Editing a minibinder against an Hpt domain-containing protein

A tryptophan stands out on one helix of the target, an Hpt domain-containing protein from Rhodospirillales. Beside it runs a nonpolar patch bordered by charged and polar side chains.

Target sequence: MTDETDKPKAEAPPDPNPRLIKPPRQLADKVTRTPDGVDTATLERAEKMIASLQGSYLEWVEGDLERLQKAHDQAEAALAAGGDPTADLKALFEVAHDMKGQGGSFNYHLITQVGAYLCRFLEQIDPPAEKRHLEIAKVHVDTMRLVVSQRLEGDGGPAGKNLIRGLEAVLAKHRG

Starting binder, 63 residues: MTREQKEELIKLLKELGDDLPEPLQEIIEKLEDKNITDDEARDLARQALQVIKRFVREARRRR

Predicted starting complex, target first:
């Protein structure tokens, strides 16, 4: 009888199991990426993440509004001092261009639309810019601030259409 | 987007841990690229938002 297999496991380290014990979720982890296996805690974390990402966009756009205002203020100061505001207007254009490119990504299509209007207007100014040009640019900056402060998502509905109509009137008066 | 805001975005997205939908994991990897521009990082944040919203919507619908 050779049943005495008394010490076959002299040095076998048993270690890998205690730290790799994964109670319950082996099957759930592989199957639950899509179906009703998602637990409530994970779903709540995902919902909080949505709100956090949306809040982060609003923080980013508030920073962009501050950059717009600063560039506009600097252009006005340069013009008031008898200087050339071209560099400040270029800074204003760059911020507006960034906002134009990003607004639709977060369902703020009015930001994209107003940004496009501002970029086109700034491109059409022959240097040196005059006070009237800075006043028109300020209307665009104020319009973007209203879109954000009133959270006019998408095309903004009737309020958004009124804002765009007013902006178009300002631009039409400038041309004509 | 500041460097600090990018780091917070990455940290936030990783909080889902092992439950991350596959497209979200790819977005996190792209955000960790040191050469990413601010505009690209904001677009990836938008994509992440869409992925997470779909994940939540599908999970709630299958109850």
């Amino acid at each position: 009888m050779t049943d005495e297999t008394d010490k076959p496991k002299a040095e076998a380290p048993p270690d890998p199991n205690p730290r790799l014990i994964k109670p319950p979720r082996q099957l759930a982890d592989k199957v639950t990426r899509t179906p009703d296996g998602v637990d409530t805690a994970t779903l709540e974390r995902a919902e909080k993440m949505i709100a956090s990402l949306q809040g982060s966009y609003l923080e980013w756009v508030e920073g962009d509004l501050e950059r717009l205002q600063k560039a506009h203020d600097q252009a006005e100061a340069a013009l008031a001092a008898g200087g050339d505001p071209t560099a400040d207007l270029k800074a204003l254009f760059e911020v507006a261009h960034d906002m134009k490119g990003q607004g639709g990504s977060f369902n703020y299509h009015l930001i994209t639309q107003v940004g496009a209007y501002l970029c086109r207007f700034l491109e059409q100014i022959d240097p040196p810019a005059e006070k009237r040009h800075l006043e028109i640019a300020k209307v665009h900056v104020d319009t973007m601030r209203l879109v954000v402060s009133q959270r006019l998502e998408g095309d903004g509905g009737p309020a958004g259409k009124n804002l765009i109509r007013g902006l178009e009137a300002v631009l039409a008066k400038h041309r004509g | 987007m500041t460097r600090e805001q990018k780091e917070e975005l990455i940290k936030l997205l990783k909080e889902l841990g092992d439950d991350l939908p596959e497209p979200l994991q790819e977005i996190i990897e792209k955000l960790e690229d040191k050469n990413i521009t601010d505009d690209e990082a904001r677009d990836l944040a938008r994509q992440a938002l869409q992925v997470i919203k779909r994940f939540v919507r599908e999970a709630r619908r299958r109850r």

All structures and outcomes here come from computational prediction, not measurement. Each trial edits the working design, the best binder so far. Edited residues are always the binder's, and the partners they touch are the target's.

Trial 1. Leu49, on binder helix 3, rests against target Ile50, Leu53, Gln54 and Phe106. Is Leu49→Ile predicted to improve on the start?

Result: Yes, greatly, and the edit is kept. The binder shifts, Ile49 trades Gln54 for Ser105, and binder Arg42 gains a backbone hydrogen bond to target Gln102. Branching nearer the backbone may fit this nonpolar patch better.

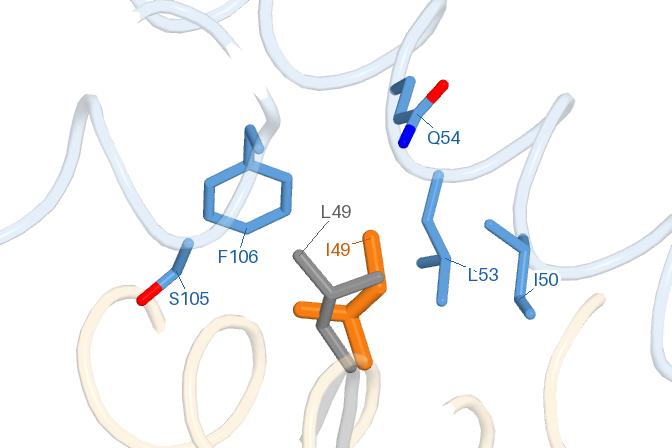
Leu49→Ile by target Ile50, Leu53 and Phe106, with the old side chain gray, the new orange and target residues blue. Each close-up shows one of several predicted models, with close polar atoms joined by dashes; some don't hold up in repeat predictions, and the text doesn't count them.

Trial 2. Leu16, on helix 1, touches target Arg45, Ala46 and Met49; Glu22, on helix 2, only grazes the target. Should Leu16→Arg with Glu22→Asp count as a downgrade?

Result: Yes, a large predicted downgrade. The binder moves, and Arg16 retains only Met49. A positive charge probably sits badly near target Arg45, though Asp22 may contribute.

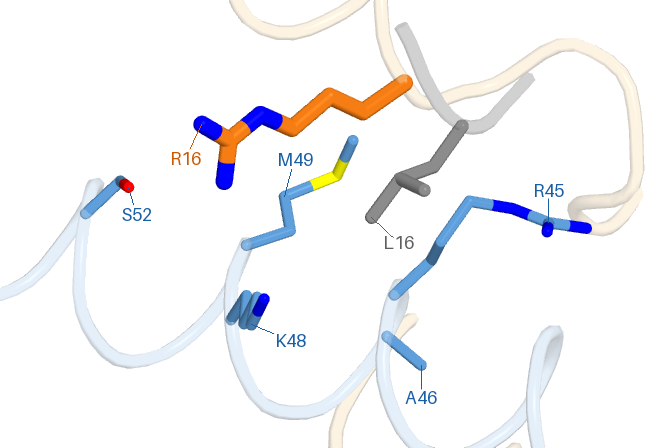
Leu16→Arg by target Arg45, Ala46 and Met49.

Trial 3. Loop residue Asp19 forms a salt bridge with target Arg45. Arg42, on helix 3, lies against target Trp60, pairs with Asp64 and hydrogen-bonds to Gln102. Do Asp19→Thr and Arg42→His affect binding?

Result: They seem to: predicted binding weakens sharply. No reliable bound arrangement emerges, plausibly because both salt-bridging charges are gone.

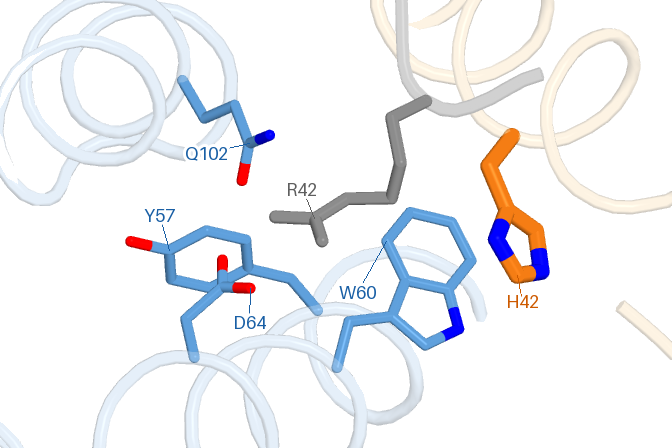
Arg42→His by target Trp60, Asp64 and Gln102.

Trial 4. On helix 3, Phe55 touches target Lys30, Val38, Thr42 and Ala46, while Val56 meets Leu43, Ala46, Glu47 and Ile50. Are Phe55→Glu and Val56→Asn bad news for binding?

Result: Yes, very bad news in the prediction. The binder cannot be placed with confidence. Burying polar groups against this largely nonpolar surface is probably costly.

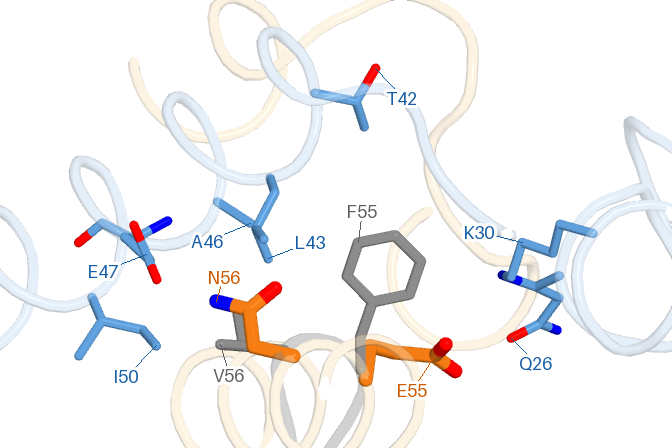
Phe55→Glu and Val56→Asn by target Thr42, Leu43 and Ala46.

Trial 5. Val56 nestles among target Leu43, Ala46, Glu47 and Ile50. Is Val56→Lys alone predicted to be an improvement?

Result: No, a large step backward. The placement is again uncertain. Lysine could in principle pair with Glu47, but this spot seems to need something compact and nonpolar.

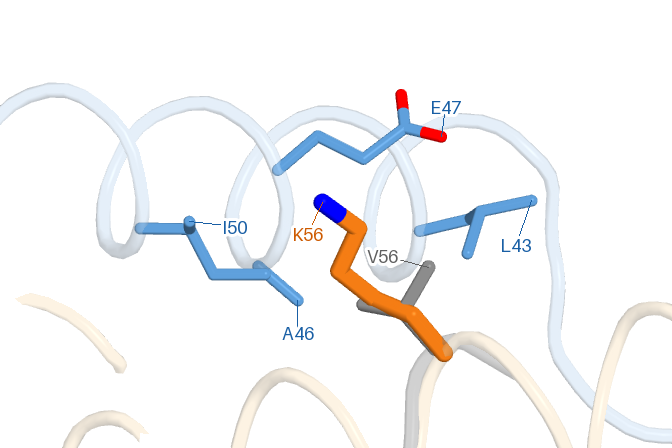
Val56→Lys by target Leu43, Glu47 and Ile50.

Trial 6. Ile49 touches target Ile50, Leu53, Ser105 and Phe106. Lys53, a helical turn away, leans on Ile50 and hydrogen-bonds to the Ser105 backbone. Is Ile49→Tyr with Lys53→His a downgrade?

Result: Yes, a steep predicted one. The binder shifts, Tyr49 hydrogen-bonds to target Gln54, and His53 lacks the Ser105 bond. Tyrosine's bulk, histidine's shorter reach or both could be responsible.

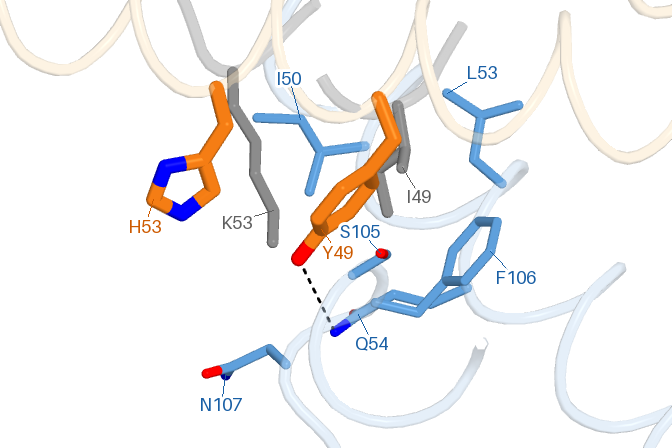
Ile49→Tyr and Lys53→His by target Ile50, Gln54 and Ser105.

Trial 7. Asp19 pairs with target Arg45, and Arg42 engages Trp60, Asp64 and Gln102. Do Asp19→Gln and Arg42→His change binding?

Result: Apparently so: modelled binding is far weaker. In a shifted complex, Gln19 only brushes target Val38 and His42 keeps just Trp60. Losing both salt bridges is the likely cause, though their shares cannot be separated.

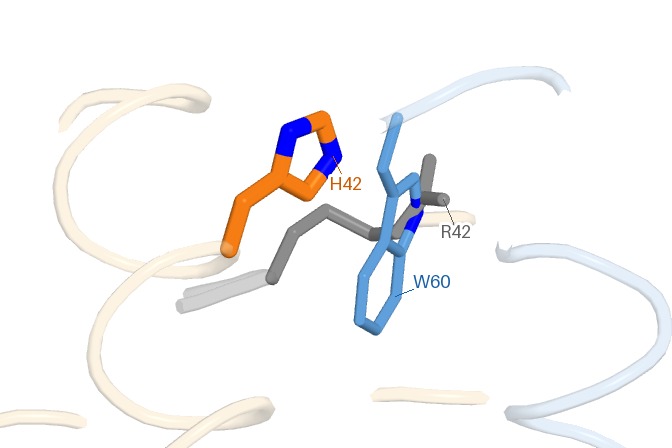
Arg42→His by target Trp60.

Trial 8. Arg42 spans target Trp60, Asp64 and Gln102, whereas the binder's last residue, Arg63, hardly reaches target Leu43. Are Arg42→Gln and Arg63→Gln bad news?

Result: Yes, predicted binding suffers badly. The binder moves, and Gln42 touches target Gly101 and Gln102 but neither Trp60 nor Asp64. Gln63 stays peripheral, which suggests, without proving, that position 42 matters more.

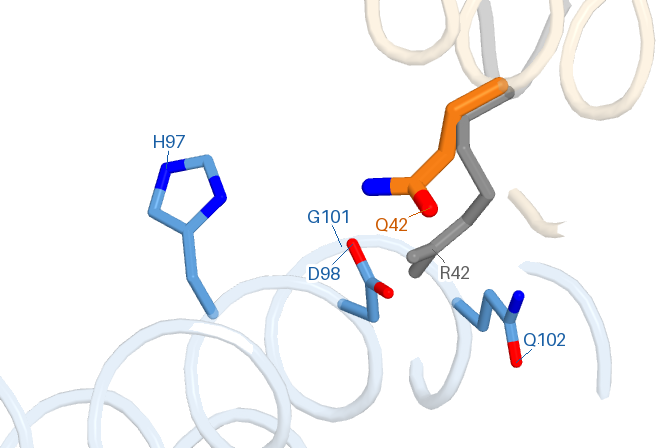
Arg42→Gln by target Gly101 and Gln102.

Trial 9. Leu16 contacts target Arg45, Ala46 and Met49; Gln25, on helix 2, has no lasting partner. Is Leu16→Phe with Gln25→Asp predicted to beat the working design?

Result: Yes, an improvement, and both edits carry forward. Phe16 lies against Arg45 and Met49, while Asp25 stays off the interface. The ring may cover those long side chains better, but the contacts offer no clear explanation.

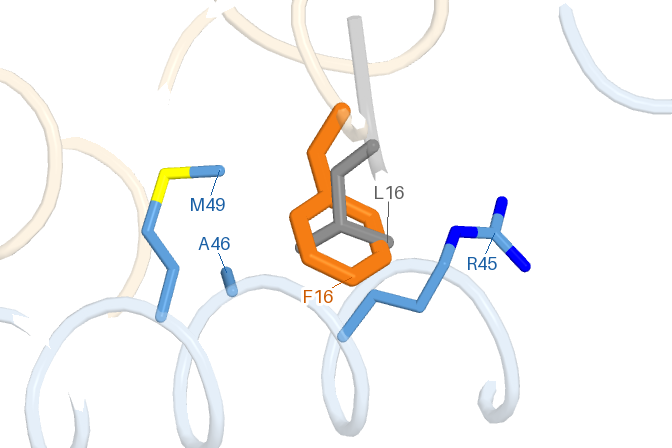
Leu16→Phe by target Arg45, Ala46 and Met49.

Trial 10. Arg42 pairs with target Asp64. Farther along helix 3, Arg60 pairs with target Glu47 and touches Leu43. Should Arg42→Ile with Arg60→Glu be considered a downgrade?

Result: Yes, a severe one as computed. No dependable complex appears. Isoleucine cannot form a salt bridge and glutamate would likely repel Glu47, so the helix may lose anchors near both ends.

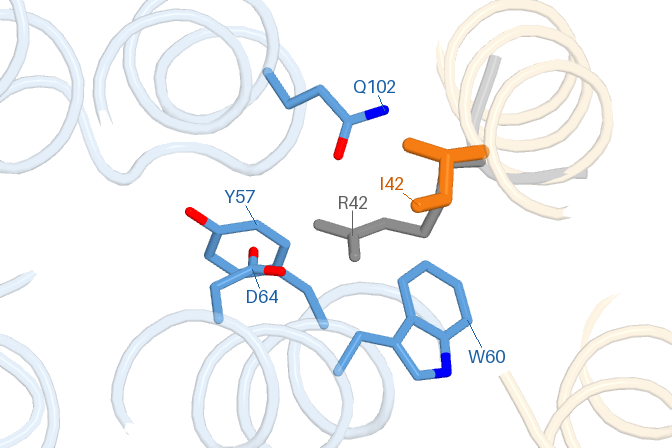
Arg42→Ile by target Trp60, Asp64 and Gln102.

Trial 11. Loop residue Leu20 makes no consistent target contact; Arg46, on helix 3, rests on target Ser105. Do Leu20→Ala and Arg46→Lys affect binding?

Result: They seem to: predicted binding improves, and both join the working design. Lys46 touches target Gln102 and hydrogen-bonds to the Gly101 backbone. That bond may explain the gain, although Ala20 could act indirectly through the loop.

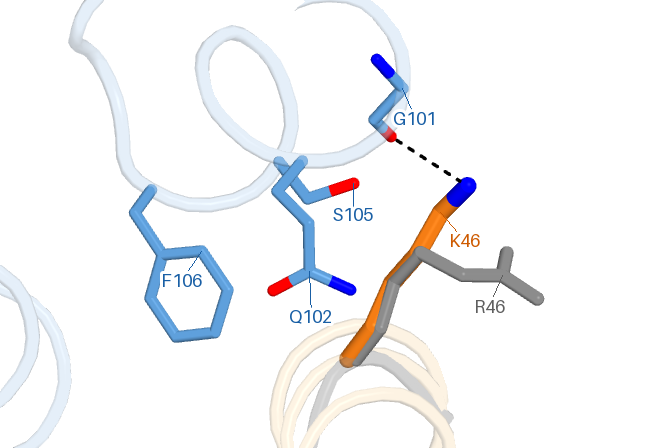
Arg46→Lys by target Gly101, Gln102 and Ser105.

Trial 12. Lys46 engages target Gly101 and Gln102, and Phe55 now sits on target Thr42 and Ala46. Are Lys46→Asn and Phe55→Trp bad news?

Result: Yes, predicted binding is weaker. Asn46 hydrogen-bonds to both Gly101 and Gln102, and Trp55 adds target Val38 and Leu43, but binder Arg42 leaves target Trp60. The added contacts may come at the expense of better ones.

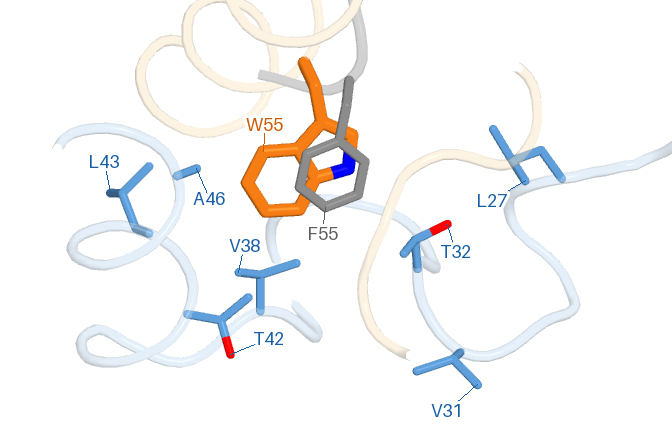
Phe55→Trp by target Val38, Thr42, Leu43 and Ala46.

Trial 13. Lys46 bonds to the target's Gly101 backbone and touches Gln102. Is Lys46→Tyr expected to be an improvement?

Result: No, a long step backward. The binder shifts, Tyr46 touches only target Ser105, and binder Arg42 loses its backbone bond to Gln102. A rigid ring probably cannot reach Gly101 as flexible lysine does.

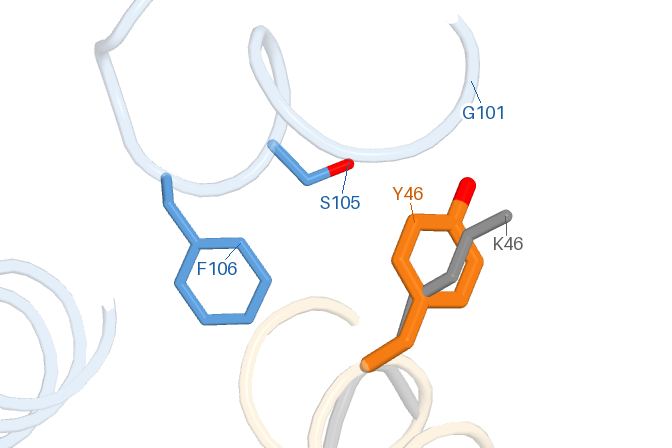
Lys46→Tyr by target Gly101, Ser105 and Phe106.

Trial 14. Leu9, on helix 1, touches target Trp60; Arg54, on helix 3, has no regular partner. Is Leu9→Phe with Arg54→Glu a downgrade?

Result: Yes, a major predicted downgrade. The binder's position becomes uncertain, leaving no contacts to explain why. Phenylalanine might crowd Trp60, or the charge reversal might unsettle the binder itself.

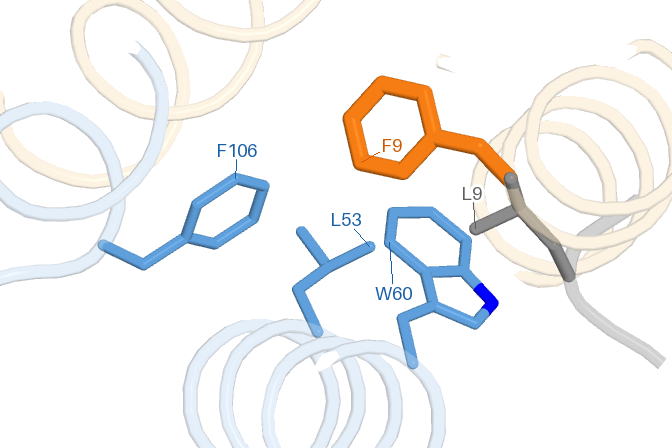
Leu9→Phe by target Leu53, Trp60 and Phe106.

Trial 15. Ile49 sits among target Ile50, Leu53, Ser105 and Phe106. Does Ile49→Tyr by itself alter binding?

Result: It seems to: computed binding falls steeply. Tyr49 again bonds to target Gln54, but the binder shifts, and its Arg42 and Lys46 lose their backbone hydrogen bonds with target Gln102 and Gly101. The ring appears too bulky here.

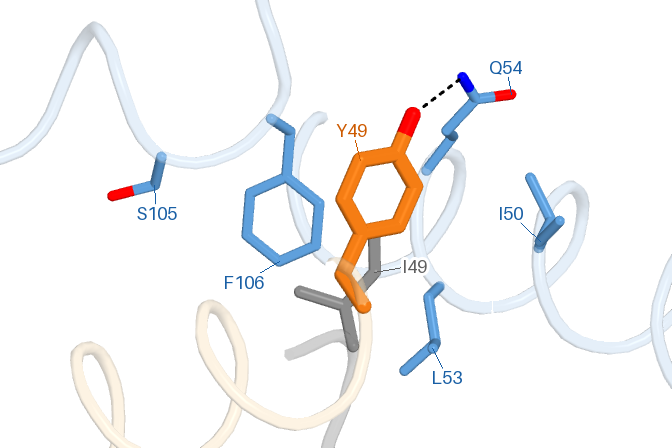
Ile49→Tyr by target Ile50, Gln54 and Phe106.

Trial 16. Phe16 touches target Thr42, Ala46 and Met49, with a backbone hydrogen bond to Arg45; Lys53 contacts target Ile50 and Ser105. Are Phe16→Tyr and Lys53→Arg bad news?

Result: Yes, the prediction is far worse. The binder moves, and Tyr16 loses Thr42 and the hydrogen bond, while Arg53 preserves lysine's contacts. Either the added hydroxyl or arginine's larger tip may disturb the fit.

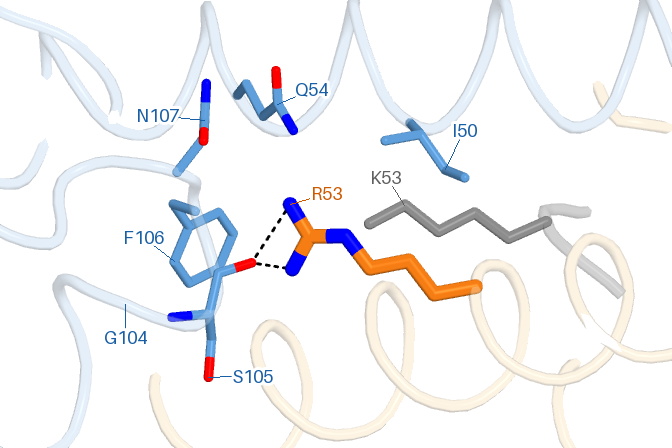
Lys53→Arg by target Ile50, Gln54 and Ser105.

Trial 17. Lys53 lies along target Ile50 and bonds to the Ser105 backbone. Is Lys53→Val predicted to improve on the working design?

Result: No, it is a large setback. Val53 keeps Ile50 but cannot make the hydrogen bond, and the binder shifts. Nonpolar contact alone seems insufficient here.

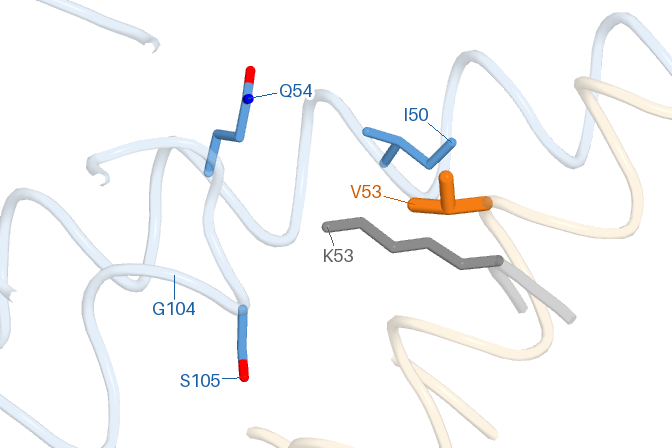
Lys53→Val by target Ile50 and Ser105.

The best design overall comes from trial 11 and is predicted to bind far better than the start. It carries Leu16→Phe, Leu20→Ala, Gln25→Asp, Arg46→Lys and Leu49→Ile.

Final sequence: MTREQKEELIKLLKEFGDDAPEPLDEIIEKLEDKNITDDEARDLAKQAIQVIKRFVREARRRR

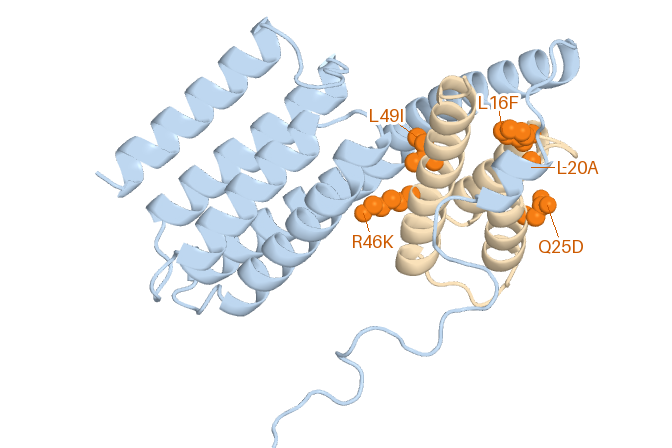
The final complex, with the target pale blue, the binder pale orange and side chains that differ from the start as orange spheres.

The predictions favor a closely fitted nonpolar center. On binder helix 3, compact Ile49 and Val56, together with Phe55 and the untested Ile52, cover the target from Thr42 to Leu53 and reach Phe106. On helix 1, they favor Phe16 against target Met49 and Leu9 against Trp60.

Around that center, they favor long, charged binder side chains with specific target partners: Arg42 with Trp60, Asp64 and Gln102, Lys46 and Lys53 with the backbones of Gly101 and Ser105, Asp19 with Arg45, and Arg60 with Glu47. The evidence is firmest at binder positions 46, 49, 53 and 56, each of which is also edited alone.

The predictions disfavor tyrosine at 46 or 49, polar or charged residues at 56, a short side chain at 53, and edits that give up the salt bridges. A new hydrogen bond seems to be worth little if the binder must shift and lose others to make it.